The target was a putative PIN-family toxin component of a toxin-antitoxin system from the Microgenomates group. The site consisted of two helical stretches and the short loop between them, with a mix of hydrophobic, polar and acidic side chains.

Target sequence: MPSLKIFLDASVVLAGLASSTGGSRKILAAARDNKIKLLTTPFIIQEVVNHLQKLDIEPSQLETLLSRKTIHLMANPHEKIIEKFSKTSSDPNDAHVLAGASLSGAIALISLDKKHLLTPKVRKTLKPMLVKSPQRILEVGQKVKLTSTSAKC

Starting nanobody (VHH): DVQLVESGGGLVQPGGSLRLSCAASGFISSDDSMGWFRQAPGKEREFIGAILWGGGITFYAISEKGRFTISRDNSKNTLYLQMNSLRPEDTAVYYCAKILGRLTKKAENYDYWGQGTLVTVSS

Computed backbone of the complex, before any changes:
């Protein structure tokens, strides 16, 4: 069964774990039901774990997402590819997210990070990949099929 | 079945460093997790940290932040615990443990345990 691939950042994983509702939770549910394929990297999952660790929260729900393949881990991007994106993000610490997304074959990067990822600069850099919030990508899917070309540079 | 054997324990002075190893004799799946625990005399077993084998994703108890580092060598089926800036209160028997498909701090969820290695921090 062909599934649309969507790449997600740490903010979406955290929001989906934190709430039983909202766009991030709906995205996780769609993936659990095999309607979409969610991709991310070990670097991003480590960011999620680091946040849970600071709050002394056990990562059992996160582990369930990974073991049940609700979220698929791809390989981390190579350092040289991350370096290519370091100048196009407003925060060099987010370059690995752009690199991972660009290598994923996903049609979209979803994030809640309005300051560093949901920006015109990142959208231009990742074109034709969509860069949207979970709620916005759900609205696009409801109204029309995603019409962007699947392009890898 | 998997067997876990810890090594590297011993006597170390306060402020010193020690690296523990845990050799696994069986298969470790990319979905498996391995963890480090310790038990001081008269105390309950305490979680130190764990690693998801396939991605190398680590999770630590807040109390051990910054002093202890977990790593693995997939080719040797070996888990490591690097301990720095050791204190007398770090004196304990250190155990490695393995669980199928779960990253957890709860000892009761771990299926396989080593016999432990004693670390003594004393001048």
């Amino acid at each position: 069964m062909p599934s649309l691939k969507i790449f997600l950042d740490a903010s979406v994983v955290l929001a989906g774990l934190a709430s039983s509702t909202g766009g991030s939770r709906k995205i996780l549910a769609a993936a659990r039901d095999n309607k979409i394929k969610l991709l991310t990297t070990p670097f991003i999952i480590q960011e999620v774990v680091n946040h849970l660790q600071k709050l002394d929260i056990e990562p059992s729900q996160l582990e369930t997402l990974l073991s049940r393949k609700t979220i698929h881990l791809m390989a981390n991007p190579h350092e040289k590819i991350i370096e290519k994106f370091s100048k196009t993000s407003s925060d060099p610490n987010d370059a690995h997210v752009l690199a991972g997304a660009s290598l994923s074959g996903a049609i979209a990067l979803i994030s809640l990070d309005k300051k560093h990822l949901l920006t015109p600069k990142v959208r231009k850099t990742l074109k034709p990949m969509l860069v949207k919030s979970p709620q916005r990508i759900l609205e696009v899917g409801q109204k029309v099929k995603l019409t962007s070309t699947s392009a890898k540079c | 079945d998997v067997q876990l054997v810890e090594s590297g324990g011993g006597l170390v002075q306060p402020g010193g460093s020690l690296r523990l190893s845990c050799a696994a004799s069986g298969f470790i799946s990319s979905d498996d997790s391995m963890g480090w625990f310790r038990q001081a005399p008269g105390k309950e077993r305490e979680f130190i940290g764990a690693i998801l084998w396939g991605g190398g994703i680590t999770f630590y108890a807040i109390s051990e932040k910054g002093r202890f580092t977990i790593s693995r060598d997939n080719s040797k089926n070996t888990l490591y615990l690097q301990m720095n800036s050791l204190r007398p209160e770090d004196t304990a028997v250190y155990y490695c443990a393995k669980i199928l498909g779960r990253l957890t701090k709860k000892a009761e969820n771990y299926d396989y345990w080593g016999q432990g290695t004693l670390v003594t921090v004393s001048s």

None of these nanobodies was made or assayed, so the structures and binding effects are all predictions. Residues are numbered sequentially along each chain, not by an antibody scheme.

At the start, the binder's CDR2 rested I57 and F59 on a surface that included target P42, V49 and Q53, while CDR3 residues 102 to 105 ran past target E63, P59, E58 and D56. Each variant was built on the best design so far, called the template, and compared with it.

## Variant 1: G55A and L100P

Together, G55A in CDR2 and L100P in CDR3 were predicted to strengthen binding. G55 had only grazed target P42, whereas the added methyl group of alanine rested against its ring. Position 100 made no lasting target contact as either leucine or proline, although proline may have helped by restricting the loop's shape. The two effects could not be separated, and both substitutions entered the template.

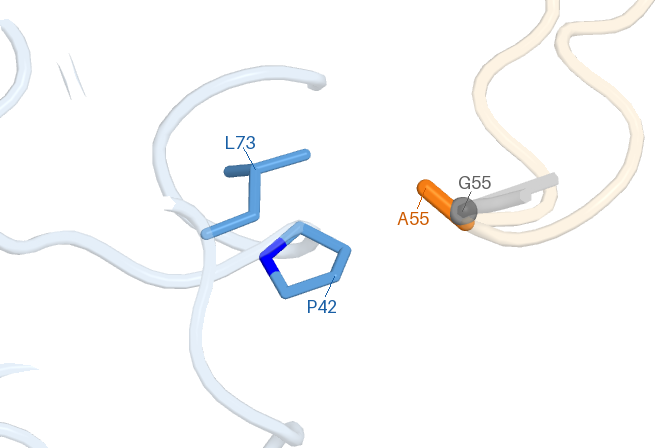
G55A beside target P42 and L73, with the old side chain in gray, the new one in orange and target residues in blue. Here and below, any dashes link polar atoms that lie close in one sampled model; the text counts only contacts that most of the models share.

## Variant 2: F59Q

With F59Q in CDR2, predicted affinity fell sharply. The phenylalanine ring had lain across target V49, Q53 and P59, and the glutamine variant could not be placed reliably on the target. A flexible polar amide was probably a poor replacement for a broad nonpolar face. F59 stayed.

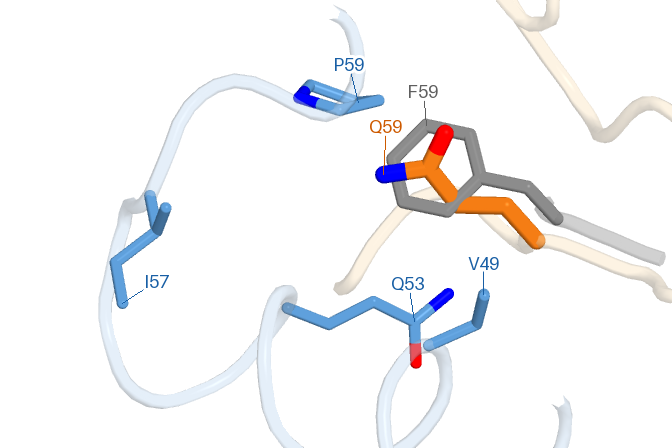
F59Q shown with target V49, Q53, I57 and P59.

## Variant 3: D31Y

The CDR1 substitution D31Y ranked worse than the template and was dropped. D31 had formed a salt bridge with target K69 in the starting design, but only brushed it in the template. Losing a weak charge attraction or adding a bulky ring might have mattered, though the variant gave no dependable binding geometry from which to judge.

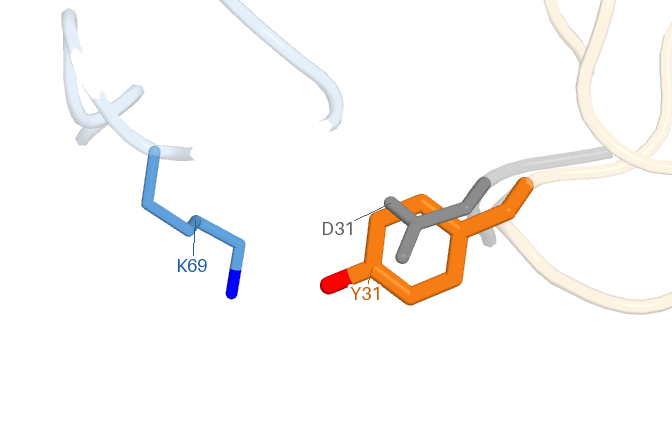
D31Y and target K69.

## Variant 4: T58H and F59V

Combining T58H and F59V in CDR2 was expected to reduce affinity greatly. T58 had hydrogen-bonded to target Q46 through both backbone and side chain, while F59 covered target V49, Q53 and P59. The variant's position on the target was uncertain. Valine kept the hydrophobic character but plausibly lacked the ring's reach, and histidine may have added a cost of its own. Neither was kept.

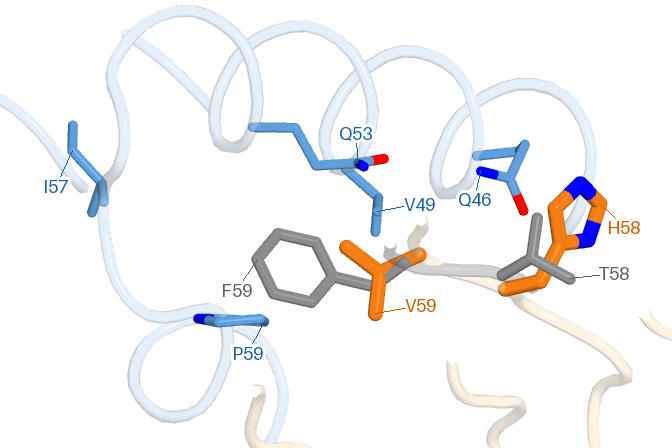
T58H and F59V with target Q46, V49, Q53, I57 and P59.

## Variant 5: R102F

Predicted affinity rose markedly with R102F in CDR3. Arginine had leaned against target E63 and made a backbone hydrogen bond to it. Phenylalanine instead spread over target P59, L62, E63 and L66, suggesting that this spot favored hydrophobic coverage despite the nearby acid. Binder L103 also reached target V49, and binder K105 gained a hydrogen bond to the backbone of target D56. F102 was carried forward.

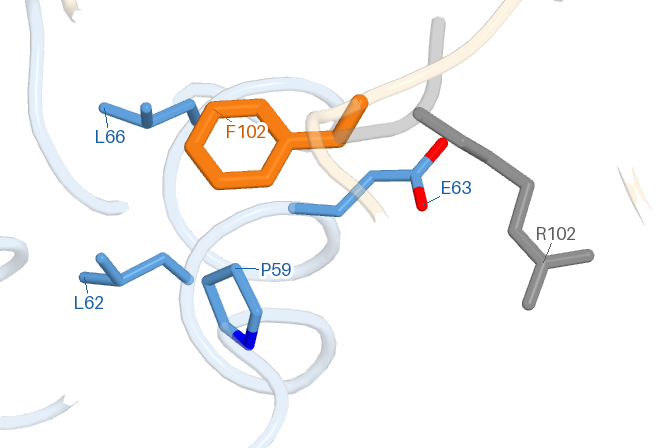
R102F among target P59, L62, E63 and L66.

## Variant 6: F102H

At the same position, F102H was predicted to weaken binding. Histidine gave up the packing against target P59, L62 and L66 and merely skimmed S60 and E63. The new contacts of binder L103 and K105 vanished too, as did the one between binder I57 and target P42. A smaller, more polar ring apparently could not stand in for phenylalanine, which remained.

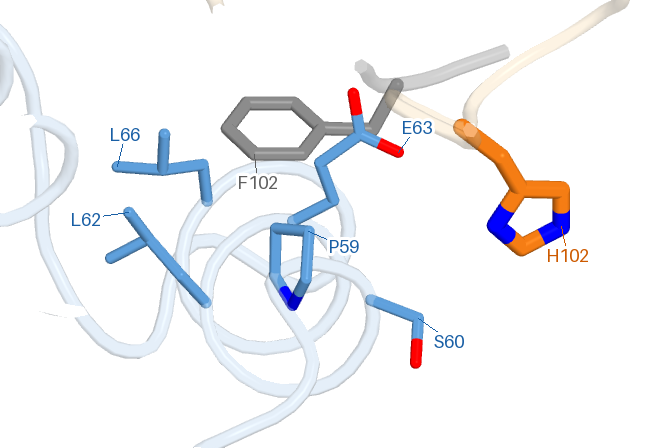
F102H with target P59, S60, L62, E63 and L66.

## Variant 7: G101H

G101H, one residue earlier in CDR3, increased predicted affinity. Glycine had hardly reached target E63, but histidine lay against it and formed a hydrogen bond, a natural pairing of a donor with a carboxylate. The neighboring F102 also gained contact with target V49 and a backbone hydrogen bond to E63. This variant became the template.

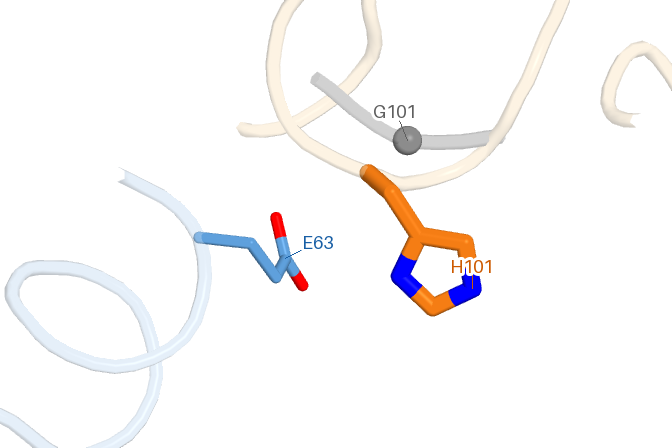
G101H next to target E63.

## Variant 8: L103K

The variant carrying L103K in CDR3 ranked far worse. Leucine had nestled against target V49 and P59, with a main-chain hydrogen bond to the backbone of target S60. Lysine managed only a glancing contact with target E63. Binder F102 also lost target V49 and P59, and binder T104 lost its hydrogen bond to target E58.

A charge on this nonpolar patch seemed to unsettle the surrounding loop, and a new salt bridge from binder K105 to E58 did not compensate. L103 was retained.

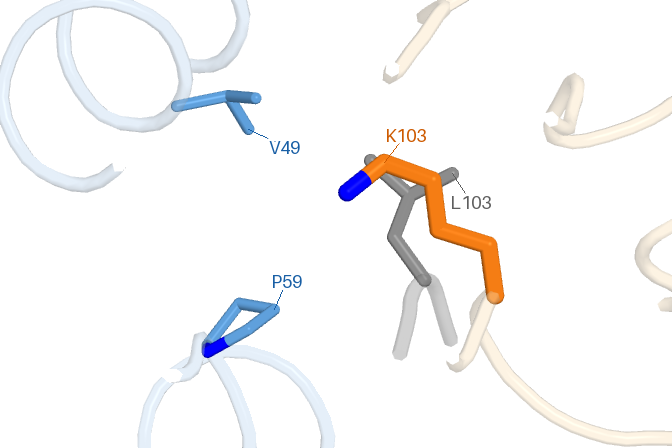
L103K with target V49 and P59.

## Variant 9: F102S

F102S in CDR3 caused a large decrease in predicted affinity and was discarded. The ring had spanned target V49, P59, L62, E63 and L66, whereas serine scarcely met E63. Binder H101 lost its hold on E63, and binder L103 traded target V49 for E63. As with histidine, the result suggested that a large nonpolar side chain here both covered the target and supported its neighbors.

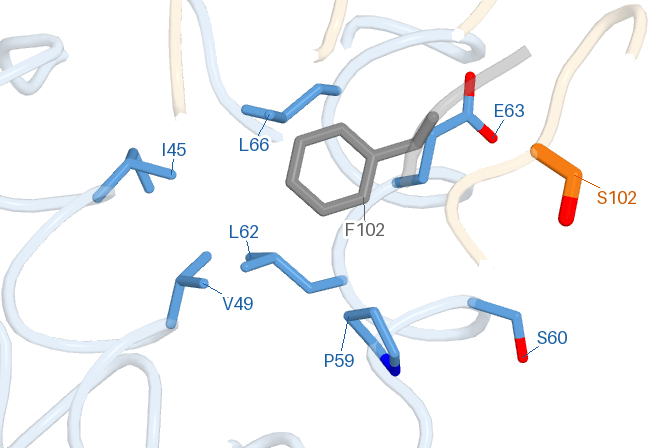
F102S amid target I45, V49, P59, S60, L62, E63 and L66.

## Variant 10: G56L and I57Q

The CDR2 pair G56L and I57Q was predicted to weaken binding severely. Binder I57 had fitted against target P42, I45, Q46 and V49, while G56 made only a faint contact with Q46. No reliable complex emerged for the variant. Putting a polar amide on that largely hydrophobic helix face was a likely cause, but a contribution from leucine could not be excluded. The template was unchanged.

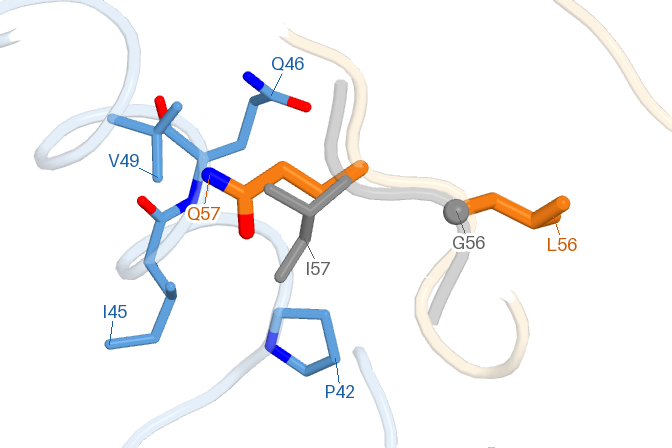
G56L and I57Q, laid onto the earlier design's pose, with target P42, I45, Q46 and V49.

## Variant 11: I99R

I99R, near the start of CDR3, was expected to enhance affinity. Isoleucine had made no consistent contact with the target, while the longer, positively charged arginine formed a salt bridge with target E63. The backbone hydrogen bond from binder F102 to E63 disappeared, but the charge pair apparently outweighed that loss. R99 joined the template.

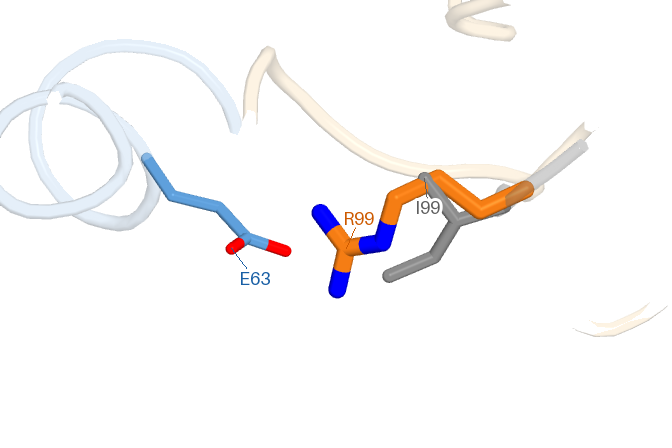
I99R and target E63.

## Variant 12: K105L

Predicted affinity fell steeply with K105L in CDR3. Lysine had engaged the target's acidic loop through a salt bridge to D56 and a hydrogen bond to that residue's backbone, along with packing and a backbone hydrogen bond at E58. Leucine held none of these, and binder Y60 stopped packing against target Q53. The loop seemed to need the charged amino group, so K105 stayed.

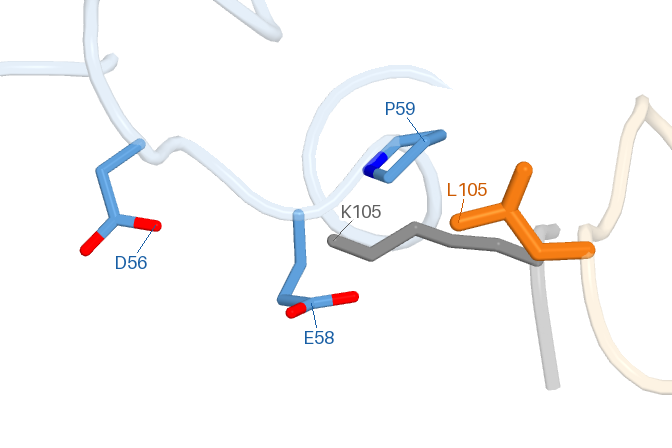
K105L beside target D56, E58 and P59.

## Variant 13: F102L and L103V

Introduced together in CDR3, F102L and L103V ranked much worse, and neither was adopted. L102 still met target P59, L62 and E63 but no longer reached V49 or L66. V103 only brushed P59, losing V49 and the backbone bond with target S60. Binder F59, Y60 and K105 also shed contacts. Both replacements were hydrophobic, so size and shape probably mattered, although the cost could not be assigned to either alone.

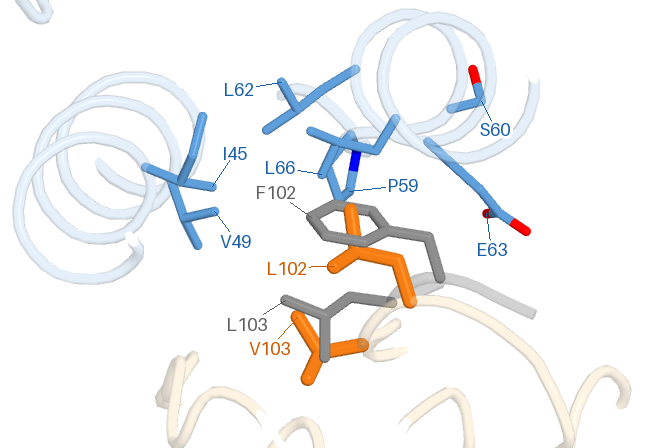
F102L and L103V with target I45, V49, P59, S60, L62, E63 and L66.

## Variant 14: T104S

T104S in CDR3 left predicted affinity about the same. Serine preserved the hydrogen bond that threonine had made to target E58. Both carry a hydroxyl, and threonine's extra methyl group appeared to add little. The template kept T104.

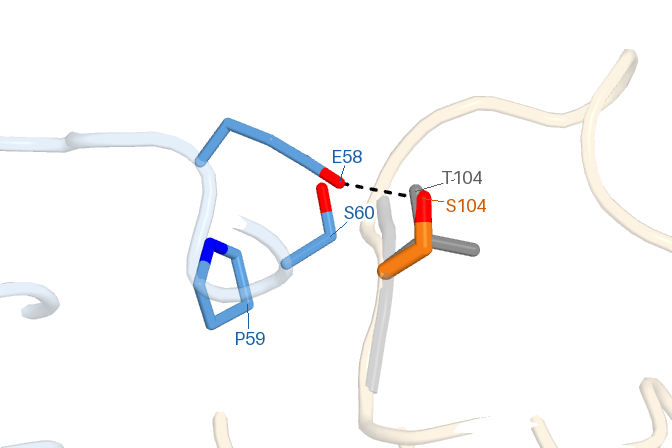
T104S near target E58, P59 and S60.

## Variant 15: T104V

T104V at the same position was expected to reduce affinity substantially. Valine resembles threonine in shape and still sat against target E58, but its side chain could not hydrogen-bond to it. Packing was also lost from binder F59, Y60 and L103 to target L52, Q53 and V49, respectively. Read alongside serine, this pointed to the hydroxyl as the useful feature, and T104 remained.

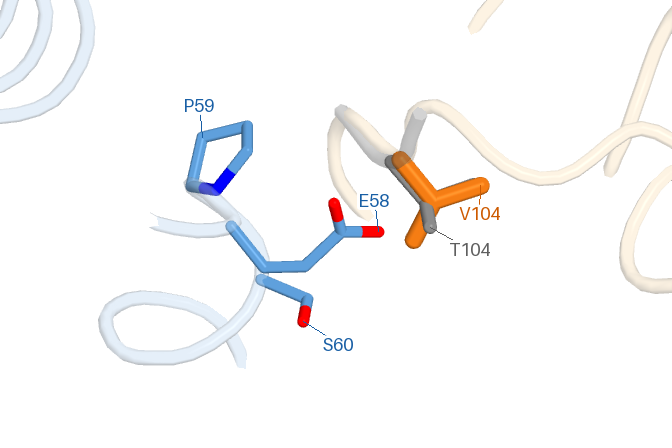
T104V near target E58, P59 and S60.

## Variant 16: F59M

With F59M in CDR2, predicted affinity decreased greatly. Phenylalanine had contacted target V49, L52, Q53 and P59, of which methionine kept only V49 and P59. The salt bridge from binder R99 to target E63 also went, as did the packing of binder Y60 on Q53 and binder L103 on P59. Even a sizeable nonpolar chain seemed unable to replace the flat, rigid ring, so F59 was kept.

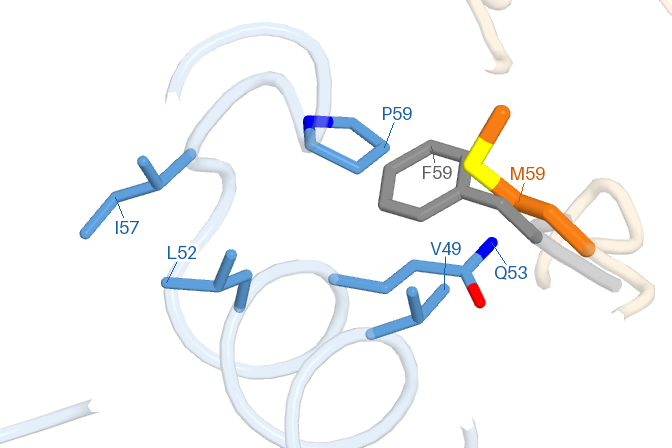
F59M with target V49, L52, Q53, I57 and P59.

## Variant 17: T58I

The CDR2 substitution T58I ranked roughly level with the template and was not taken up. By this stage T58 bonded to target Q46 only through its backbone, and isoleucine did the same, which probably explained the tolerance. Binder F102 lost contact with target V49 without an evident penalty.

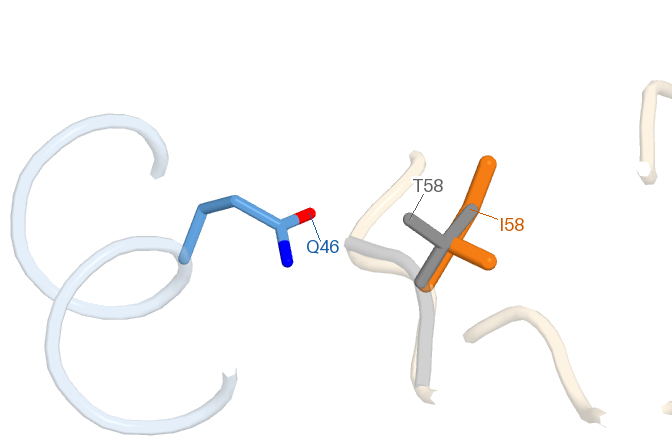
T58I beside target Q46.

## Variant 18: G56R

G56R in CDR2 made no appreciable difference to predicted binding. Arginine, like glycine, made only passing contact with target Q46. The position appeared to have room for a long side chain but offered this one no useful partner. G56 stayed.

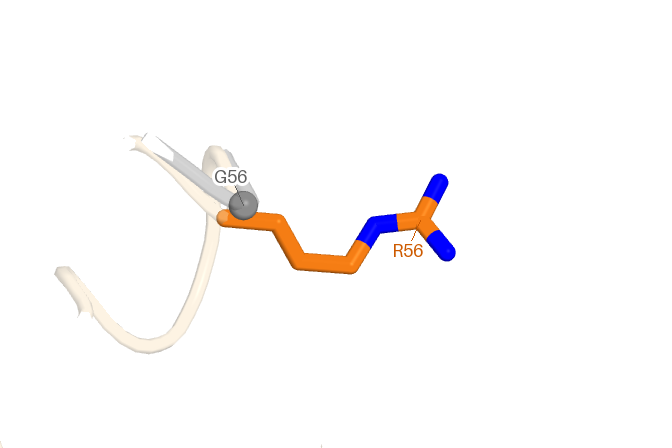
G56R, with no target residue close enough to be drawn.

## The final design

The best design was variant 11, which carried G55A, I99R, L100P, G101H and R102F. It ranked far better than the start, and its interface was predicted with confidence.

Final sequence: DVQLVESGGGLVQPGGSLRLSCAASGFISSDDSMGWFRQAPGKEREFIGAILWGAGITFYAISEKGRFTISRDNSKNTLYLQMNSLRPEDTAVYYCAKRPHFLTKKAENYDYWGQGTLVTVSS

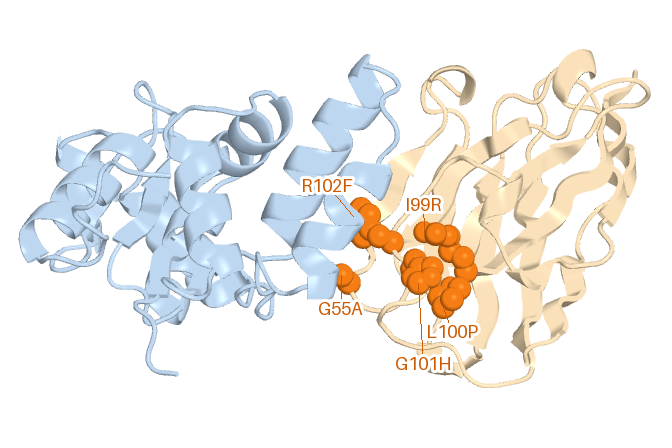
The whole final complex, with the target in pale blue, the binder in pale orange and side chains that differ from the start as orange spheres.

The predictions favored a hydrophobic center of binder F59, F102 and L103, gathered around target V49 and P59 and extending to L52, L62 and L66. Phenylalanine was the best residue tried at 59 and 102, and leucine the best at 103. Binder I57 and A55 continued that surface toward target P42, although neither was changed alone.

Around this center, the predictions favored partners for the target's acids: binder R99 and H101 for E63, a hydroxyl at 104 for E58, and lysine at 105 for D56 and E58. Binder positions 56 and 58 were more permissive, accepting arginine and isoleucine, respectively, without gain. The changes to avoid for predicted affinity were smaller, more flexible or polar side chains in the hydrophobic center, nonpolar ones at 104 and 105, and tyrosine at 31.